Minibinder design against Blattodea interleukin-1

The target is interleukin-1 from Blattodea, possibly a single domain of the protein.

Target sequence: MFPSVKNPERITARLKNLEQQVYVCVTTDDVGKNKLGTKTRNLDLLSDPELEFTLYFFTSAEANNTKMVLPVHESTKCCLSMSPEKNLELTTLREGDSSSNEVDTLEDPNKITQADSRFFYVKSSGTNIALEAMNGTDANYYLAVSEKNQVVIEESTDSNYPENILFSLDTFQ

Starting binder sequence: MKLRLVRQEGNVVVYELNGRRFVQEYPDTEAGREYARAFARFLEELSIESDSLSDSEINELIIDYLLEQARAAQ

Computed backbone of the complex, before any changes:
């Protein structure tokens, strides 16, 4: 069961992992398959589309103080999703002429009233955030970067969020 | 105080919350330095009231400030 959502706001950002000091990225291989990964940022470049997400923030319709986010990788239209097996998956938003065109739906995010497994609860620690994943049943699973610089799901019950599940939002040019 | 501004130098702001140090870095541009100064002023004002607030309330005020600052810049 997923919460209902309201009051969308959006920003663009890069997601920098606090412990590993790398950014979440999505790349596309030579056969067109999108892959989740990490890399450092080259500050000499004006932009790097592999690092750029649009973050759609919502509040819960059931609990006004609960902040949630749907991260969308802007250039590939990929989202991050936690499976019922607690695996992190990369999914692509649907495009097309039909009523199932998710890319067009995001142009008016007020139409989104229900969360799904691509949404995360936003938990703050100073200037950093932890992103708690949803799969309808499980809690205490967070987006993380492993010691091997892989984007993973990690269980944590520590109220002082460990640095491998903390991200800073890099929002400025 | 629970919240203390440690320093603001150019585009970088360093502060402490309950002895834990945090760093916010903006672009090394005139606009980024202005954002850093604004965030430092926000932290100084918040620090005055910080002993009357919970850690959760302080963290939410900080992240809300940063999200609004980002939104206004875009």
């Amino acid at each position: 069961m997923f919460p209902s959502v309201k009051n969308p706001e959006r920003i663009t950002a890069r997601l920098k992992n606090l412990e590993q000091q790398v950014y979440v990225c999505v790349t596309t291989d030579d056969v067109g398959k999108n892959k989740l990964g990490t890399k450092t940022r080259n500050l000499d470049l004006l932009s790097d589309p592999e690092l750029e997400f649009t973050l759609y923030f919502f509040t819960s319709a059931e609990a006004n103080n609960t902040k949630m986010v749907l991260p969308v990788h802007e250039s590939t239209k990929c989202c991050l999703s936690m499976s019922p097996e607690k695996n992190l998956e990369l999914t692509t938003l649907r495009e097309g002429d039909s009523s199932s065109n998710e890319v067009d739906t995001l142009e008016d995010p007020n139409k989104i009233t229900q969360a799904d497994s691509r949404f995360f609860y936003v938990k703050s620690s100073g200037t950093n955030i932890a992103l708690e994943a949803m799969n309808g049943t499980d809690a205490n699973y967070y987006l993380a970067v492993s010691e091997k610089n892989q984007v993973v799901i990690e269980e944590s019950t520590d109220s002082n969020y460990p640095e491998n599940i903390l991200f800073s939002l890099d929002t400025f040019q | 105080m629970k919240l203390r501004l440690v320093r603001q130098e150019g585009n970088v702001v360093v502060y402490e919350l309950n002895g834990r140090r945090f760093v916010q870095e903006y672009p090394d541009t005139e606009a980024g330095r202005e954002y850093a100064r604004a965030f430092a002023r926000f932290l100084e004002e918040l620090s005055i009231e910080s002993d009357s607030l919970s850690d959760s309330e302080i963290n939410e005020l900080i992240i809300d400030y940063l999200l609004e600052q980002a939104r206004a810049a875009q």

Every structure and every effect on binding described here comes from computation, and none has been measured in an experiment.

Round 1. Incorporating L to R at position 67 is predicted to reduce affinity sharply. In the parent sequence, the best design so far, L67 sits on the binder's second helix and packs against F57 on a target strand. With arginine there, the model finds no reliable way to place the binder, so the new contacts are unknown. A plausible cause is that a positive charge replaces a hydrophobic contact close to the target's own positively charged K67. The edit is dropped.

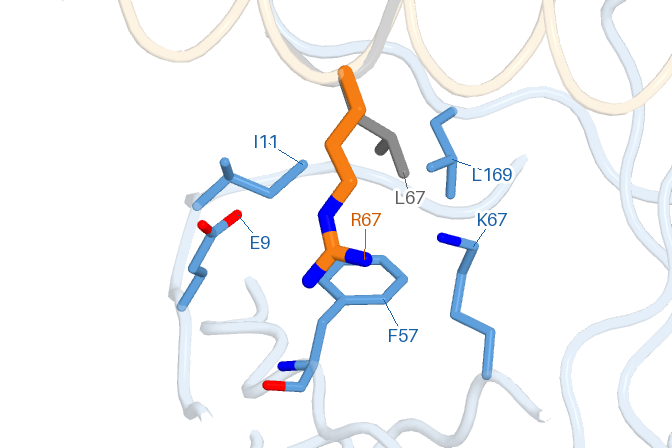
L to R at position 67, overlaid on the parent's pose near target I11, F57 and K67, with the old side chain in gray, the new one in orange and target residues in blue. Each close-up shows one of several predicted models, with close polar atoms joined by dashes; some don't hold up in repeat predictions, and the text doesn't count them.

Round 2. I to W at position 63 is likely a setback. The binder's I63, also on the second helix, packs against target S124 and I129. Tryptophan keeps these contacts and reaches target F57 and L169 as well. Farther along the helix, however, binder Q69 loses contact with target F172, and binder R71 loses its salt bridge to target E9. The bulky ring may gain its local contacts at the expense of how the whole helix sits. I63 stays.

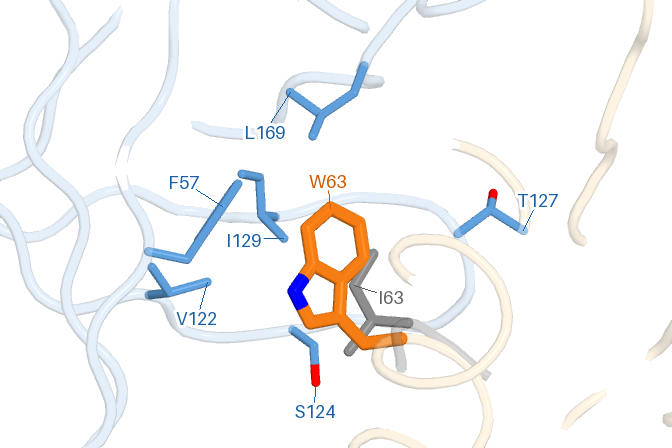
I to W at position 63, with target F57, S124, I129 and L169.

Round 3. The modeled complex suggests that L to I at position 67, versus the parent sequence, does not change binding appreciably. Isoleucine packs against target F57 just as leucine does, as might be expected of a hydrophobic side chain of the same size. The salt bridge from binder R71 to target E9 disappears at no evident cost, which suggests that its loss alone does not explain round 2. The parent sequence is kept.

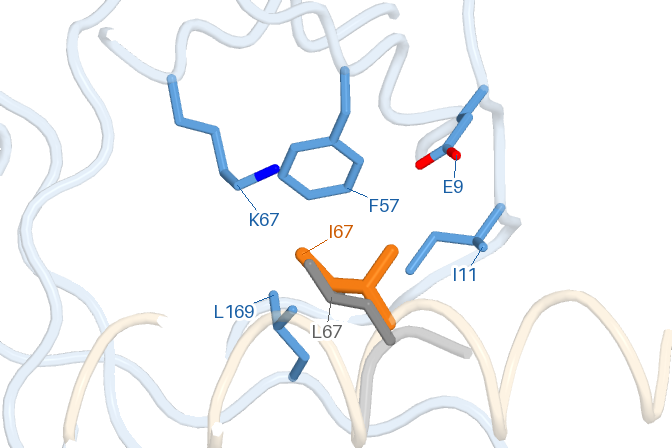
L to I at position 67, with target I11, F57 and L169.

Round 4. Incorporating A to Q at position 70 is expected to reduce affinity. The binder's A70, late in the second helix, rests against T171 in the target's C-terminal loop. Glutamine adds a hydrogen bond to T171 and packs against target F172. Elsewhere, binder Y15, N59 and I62 gain contacts with target T127, S124 and G126, respectively. Against these gains, binder Q69 leaves F172 and binder Q74 loses its hydrogen bond to the T171 backbone. The longer side chain seems to crowd its neighbors away from this loop, and it is not adopted.

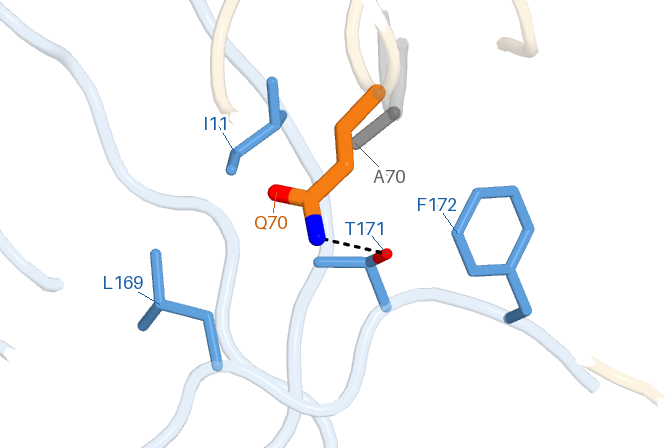
A to Q at position 70, with target T171 and F172.

Round 5. S to Q at position 56 is likely a wash. This position lies near the start of the binder's second helix, and neither serine nor glutamine makes steady contact with the target. Exchanging one uncharged polar side chain for another gives the interface little to respond to. S56 remains.

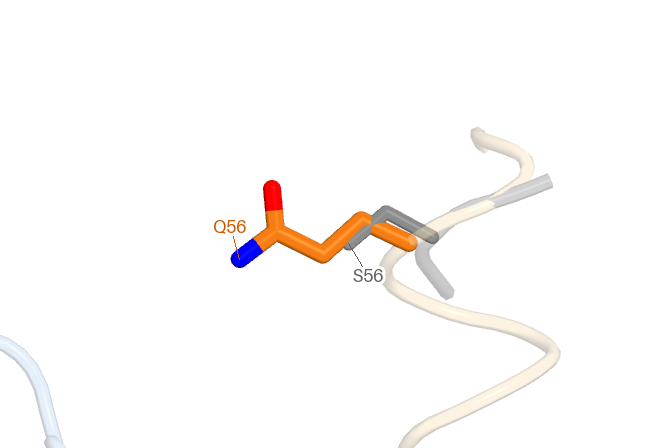
S to Q at position 56, with no target residue near enough to be drawn.

Round 6. The modeled complex suggests that N to S at position 59 tightens binding relative to the parent sequence. On the binder's second helix, N59 packs against target S124 and S125 and hydrogen-bonds to the backbone of G126, where the strand gives way to a loop. Serine preserves all of this with a shorter side chain, and binder I62 and I63 now also pack against target T127. The smaller residue probably lets the helix settle closer to the loop. The S59 variant becomes the parent sequence.

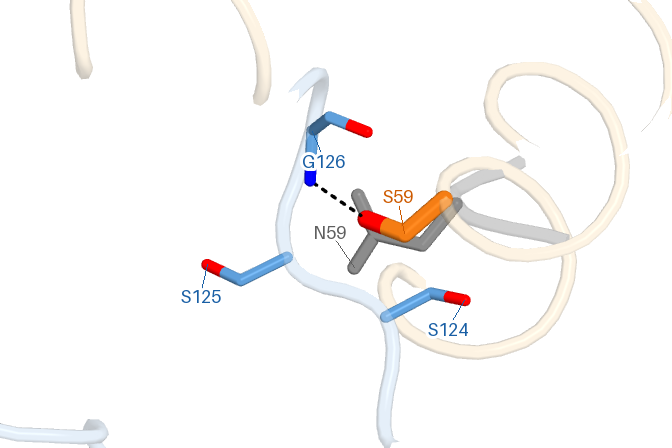
N to S at position 59, with target S124, S125 and G126.

Round 7. Incorporating S to Q at position 56, now alongside S59, is not predicted to alter affinity. The binder's serine still has no steady partner, and glutamine only grazes target S124. Such a glancing contact at the rim of the interface apparently adds little, and the parent sequence stands.

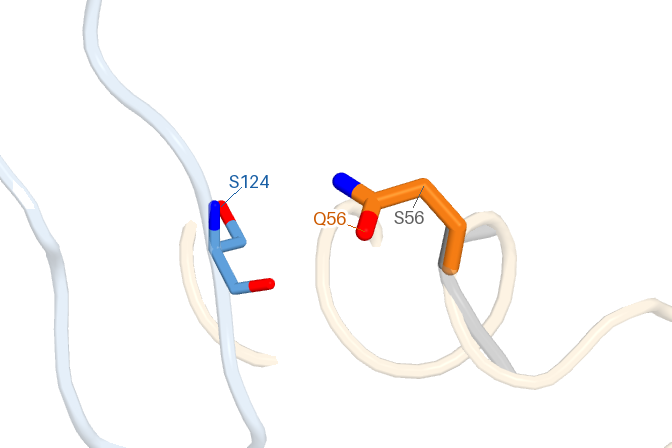
S to Q at position 56, with target S124.

Round 8. L to I at position 67, made in the S59 background, is likely a wash. Where the binder's leucine packs against target F57, isoleucine also touches target I11 and K67, and binder A70 picks up I11 too. The added contacts bring no clear predicted benefit. Either aliphatic side chain seems adequate for covering F57, and L67 is retained.

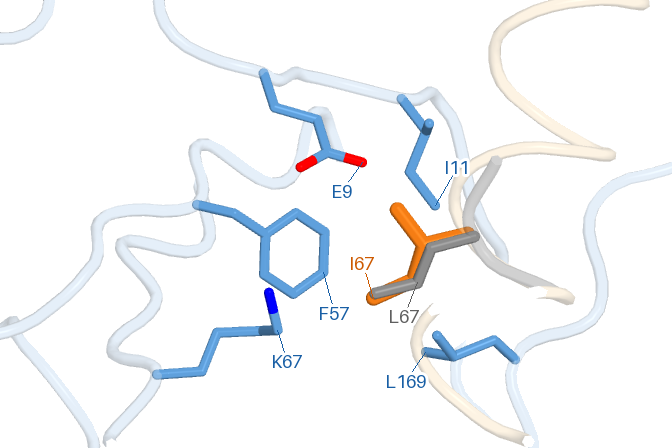
L to I at position 67, with target I11, F57 and K67.

Round 9. The modeled complex suggests that S to Q at position 59 loosens binding greatly. Glutamine still packs against target S124, but it loses serine's contact with S125 and the hydrogen bond to the G126 backbone. Binder I62 and I63 both come away from target T127. A new backbone hydrogen bond from binder V23 to T127 does not compensate, and target I11 trades its contact with binder R71 for one with L67. Serine, asparagine and glutamine fare progressively worse as they lengthen, which points to a tight space where a long side chain props the helix away from the loop. S59 stays.

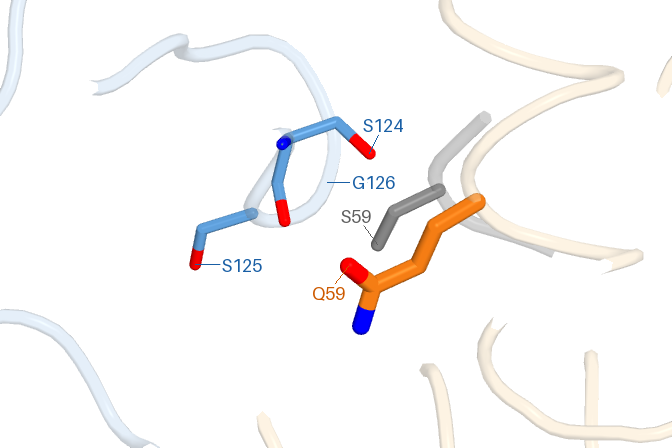
S to Q at position 59, with target S124, S125 and G126.

Round 10. Incorporating I to M at position 63 is predicted to reduce affinity. In the current parent sequence, I63 packs against target S124, T127, N128 and I129. Methionine keeps the others but loses S124. It is hydrophobic too, but unbranched and more flexible. Taken with the tryptophan result, this suggests that the site favors the compact, branched shape of isoleucine over greater reach. The edit is discarded.

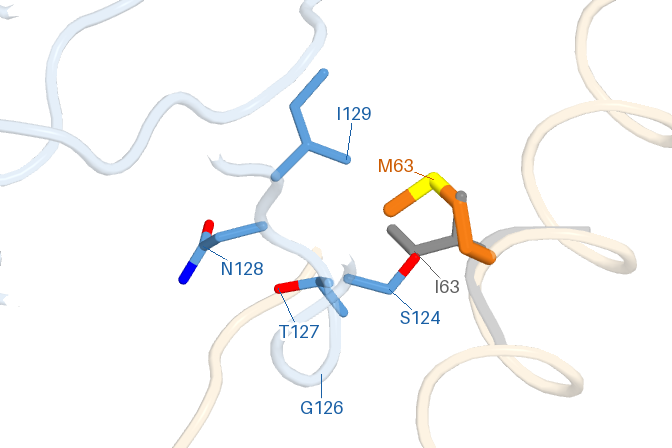
I to M at position 63, with target S124, T127, N128 and I129.

Round 11. E to K at position 9 is likely a wash. The binder's E9 lies on its first strand and has no steady contact with the target, and neither does the lysine that replaces it. Reversing a charge this far from the interface appears to matter little, so the parent sequence carries on.

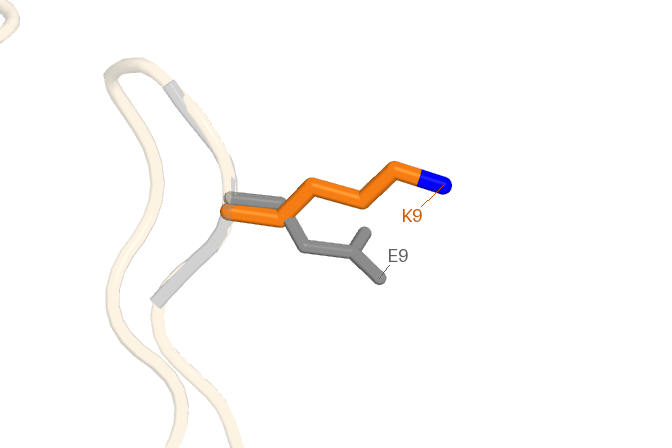
E to K at position 9 of the binder, with no target residue within drawing range.

Round 12. The modeled complex suggests that A to M at position 70 loosens binding compared with the parent sequence. Alanine packs only against target T171, whereas methionine also reaches I11, L169 and F172. Binder Y15 gains a hydrogen bond to target T127, and binder I62 gains contact with G126. Binder Q74 again loses its hydrogen bond to the T171 backbone, although it forms another with that residue's side chain. A polar and a hydrophobic replacement have now both disrupted the same bond, so size is the likelier problem at position 70. A70 is kept.

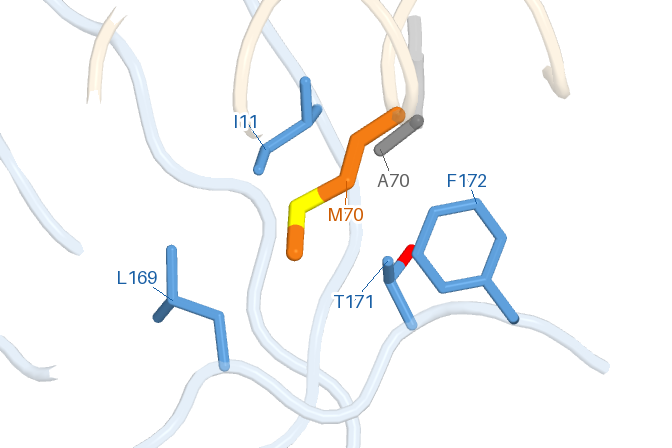
A to M at position 70, with target I11, L169, T171 and F172.

Round 13. Incorporating V to I at position 23 is expected to leave affinity about the same. V23, on the binder's third strand, only brushes target T127, and isoleucine does no more. Both are branched hydrophobic residues suited to a strand, and the extra carbon finds no new partner on the target. V23 remains.

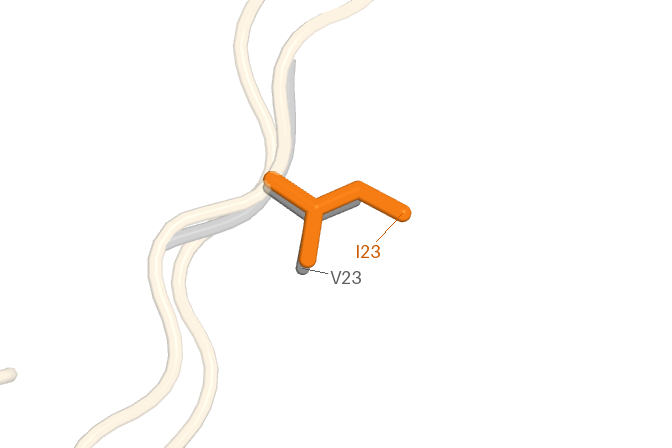
V to I at position 23, with no target residue close enough to appear.

Round 14. Q to M at position 74 is likely a setback. Q74 is the binder's last residue, just beyond the second helix. It packs against target T12 and hydrogen-bonds both to that side chain and to the backbones of T12 and T171, linking a target strand with the C-terminal loop. Methionine is similar in length but has no amide group, and it only packs against target I11. That hydrophobic contact seems a poor exchange for the hydrogen bonds, and Q74 stays.

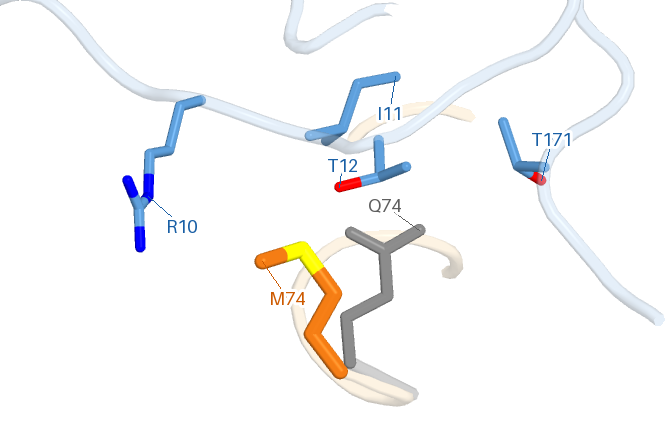
Q to M at position 74, with target I11, T12 and T171.

Round 15. The modeled complex suggests that A to S at position 38 makes no real difference to binding. The position is on the binder's first helix, and neither alanine nor serine is in steady contact with the target. The added hydroxyl appears to be tolerated without contributing anything, and the edit is not carried forward.

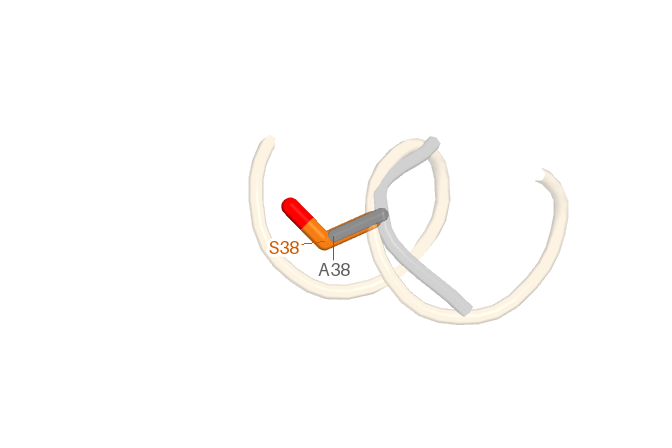
A to S at position 38, with no target residue nearby to draw.

Round 16. Incorporating Q to Y at position 74 is predicted to reduce affinity substantially. The binder's new tyrosine retains a hydrogen bond to the backbone of target T171 but loses all of glutamine's contacts with T12. Methionine also gives up T12, which suggests that engaging this residue is an important part of what glutamine does. The contacts alone do not explain why tyrosine fares worse than methionine. The parent sequence is unchanged.

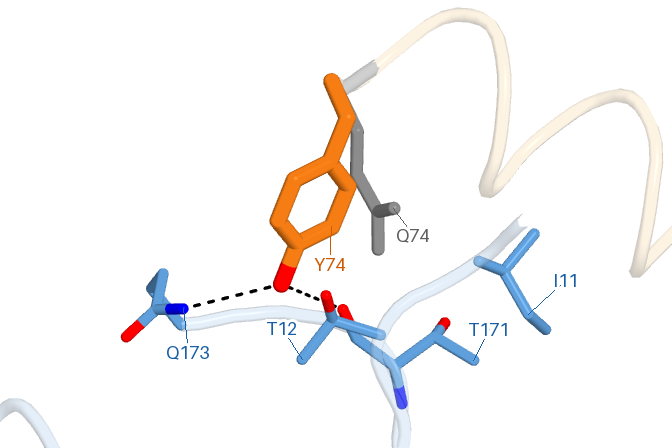
Q to Y at position 74, with target I11, T12 and T171.

Round 17. Y to L at position 15 is likely an improvement. Y15, on the binder's second strand, packs against target T127 and hydrogen-bonds to its backbone. Leucine cannot make that bond and has only slight contact with T127, but binder F22, on the third strand, now packs against that residue. Removing the large ring may let the target loop fit more snugly against the binder's sheet, although the contacts explain the gain only in part. The L15 variant becomes the parent sequence.

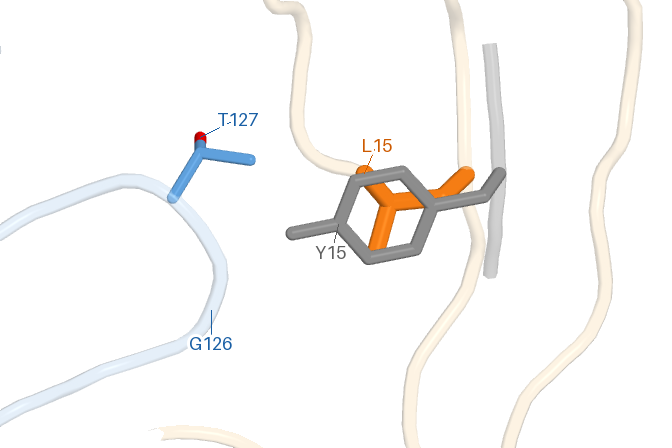
Y to L at position 15, with target G126 and T127.

The best design overall combines N to S at position 59 with Y to L at position 15. It is predicted to bind far better than the starting design, and its interface is modeled with confidence.

Final binder sequence: MKLRLVRQEGNVVVLELNGRRFVQEYPDTEAGREYARAFARFLEELSIESDSLSDSEISELIIDYLLEQARAAQ

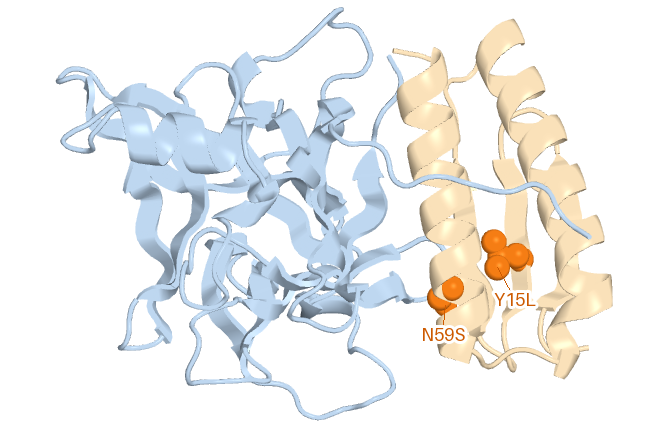
The whole final complex, with the target in pale blue, the binder in pale orange and the side chains that differ from the start as orange spheres.

The predictions favor a binder that fits closely around the target segment from S124 to I129. This calls for a small polar residue at binder position 59, with serine the best of those tried, hydrogen-bonding to the G126 backbone. Compact, branched isoleucine is preferred at position 63. Binder F22, F39, I62 and L66 join it in packing against target T127, and leucine is favored over tyrosine at position 15. Beside this patch, target F57 is best met by leucine or isoleucine at binder position 67, while binder D64 forms a salt bridge with target K67.

At the target's C-terminal loop, the predictions favor a small alanine at binder position 70 against T171, and glutamine at position 74 to bridge T12 and T171 with hydrogen bonds. Binder Y26, P27, Y35, Q69 and A73 surround target F172, and binder R20 hydrogen-bonds to the backbone of target Y161, though none of these positions is tested by an edit.

The edits tried at binder positions 9, 23, 38 and 56 make little predicted difference. The models argue against arginine at 67, longer side chains at 59 and 70, tryptophan or methionine at 63, and replacements at 74 that give up target T12. On this target, extra contacts from a larger side chain tend to count for less than a close fit that keeps the neighboring residues in place.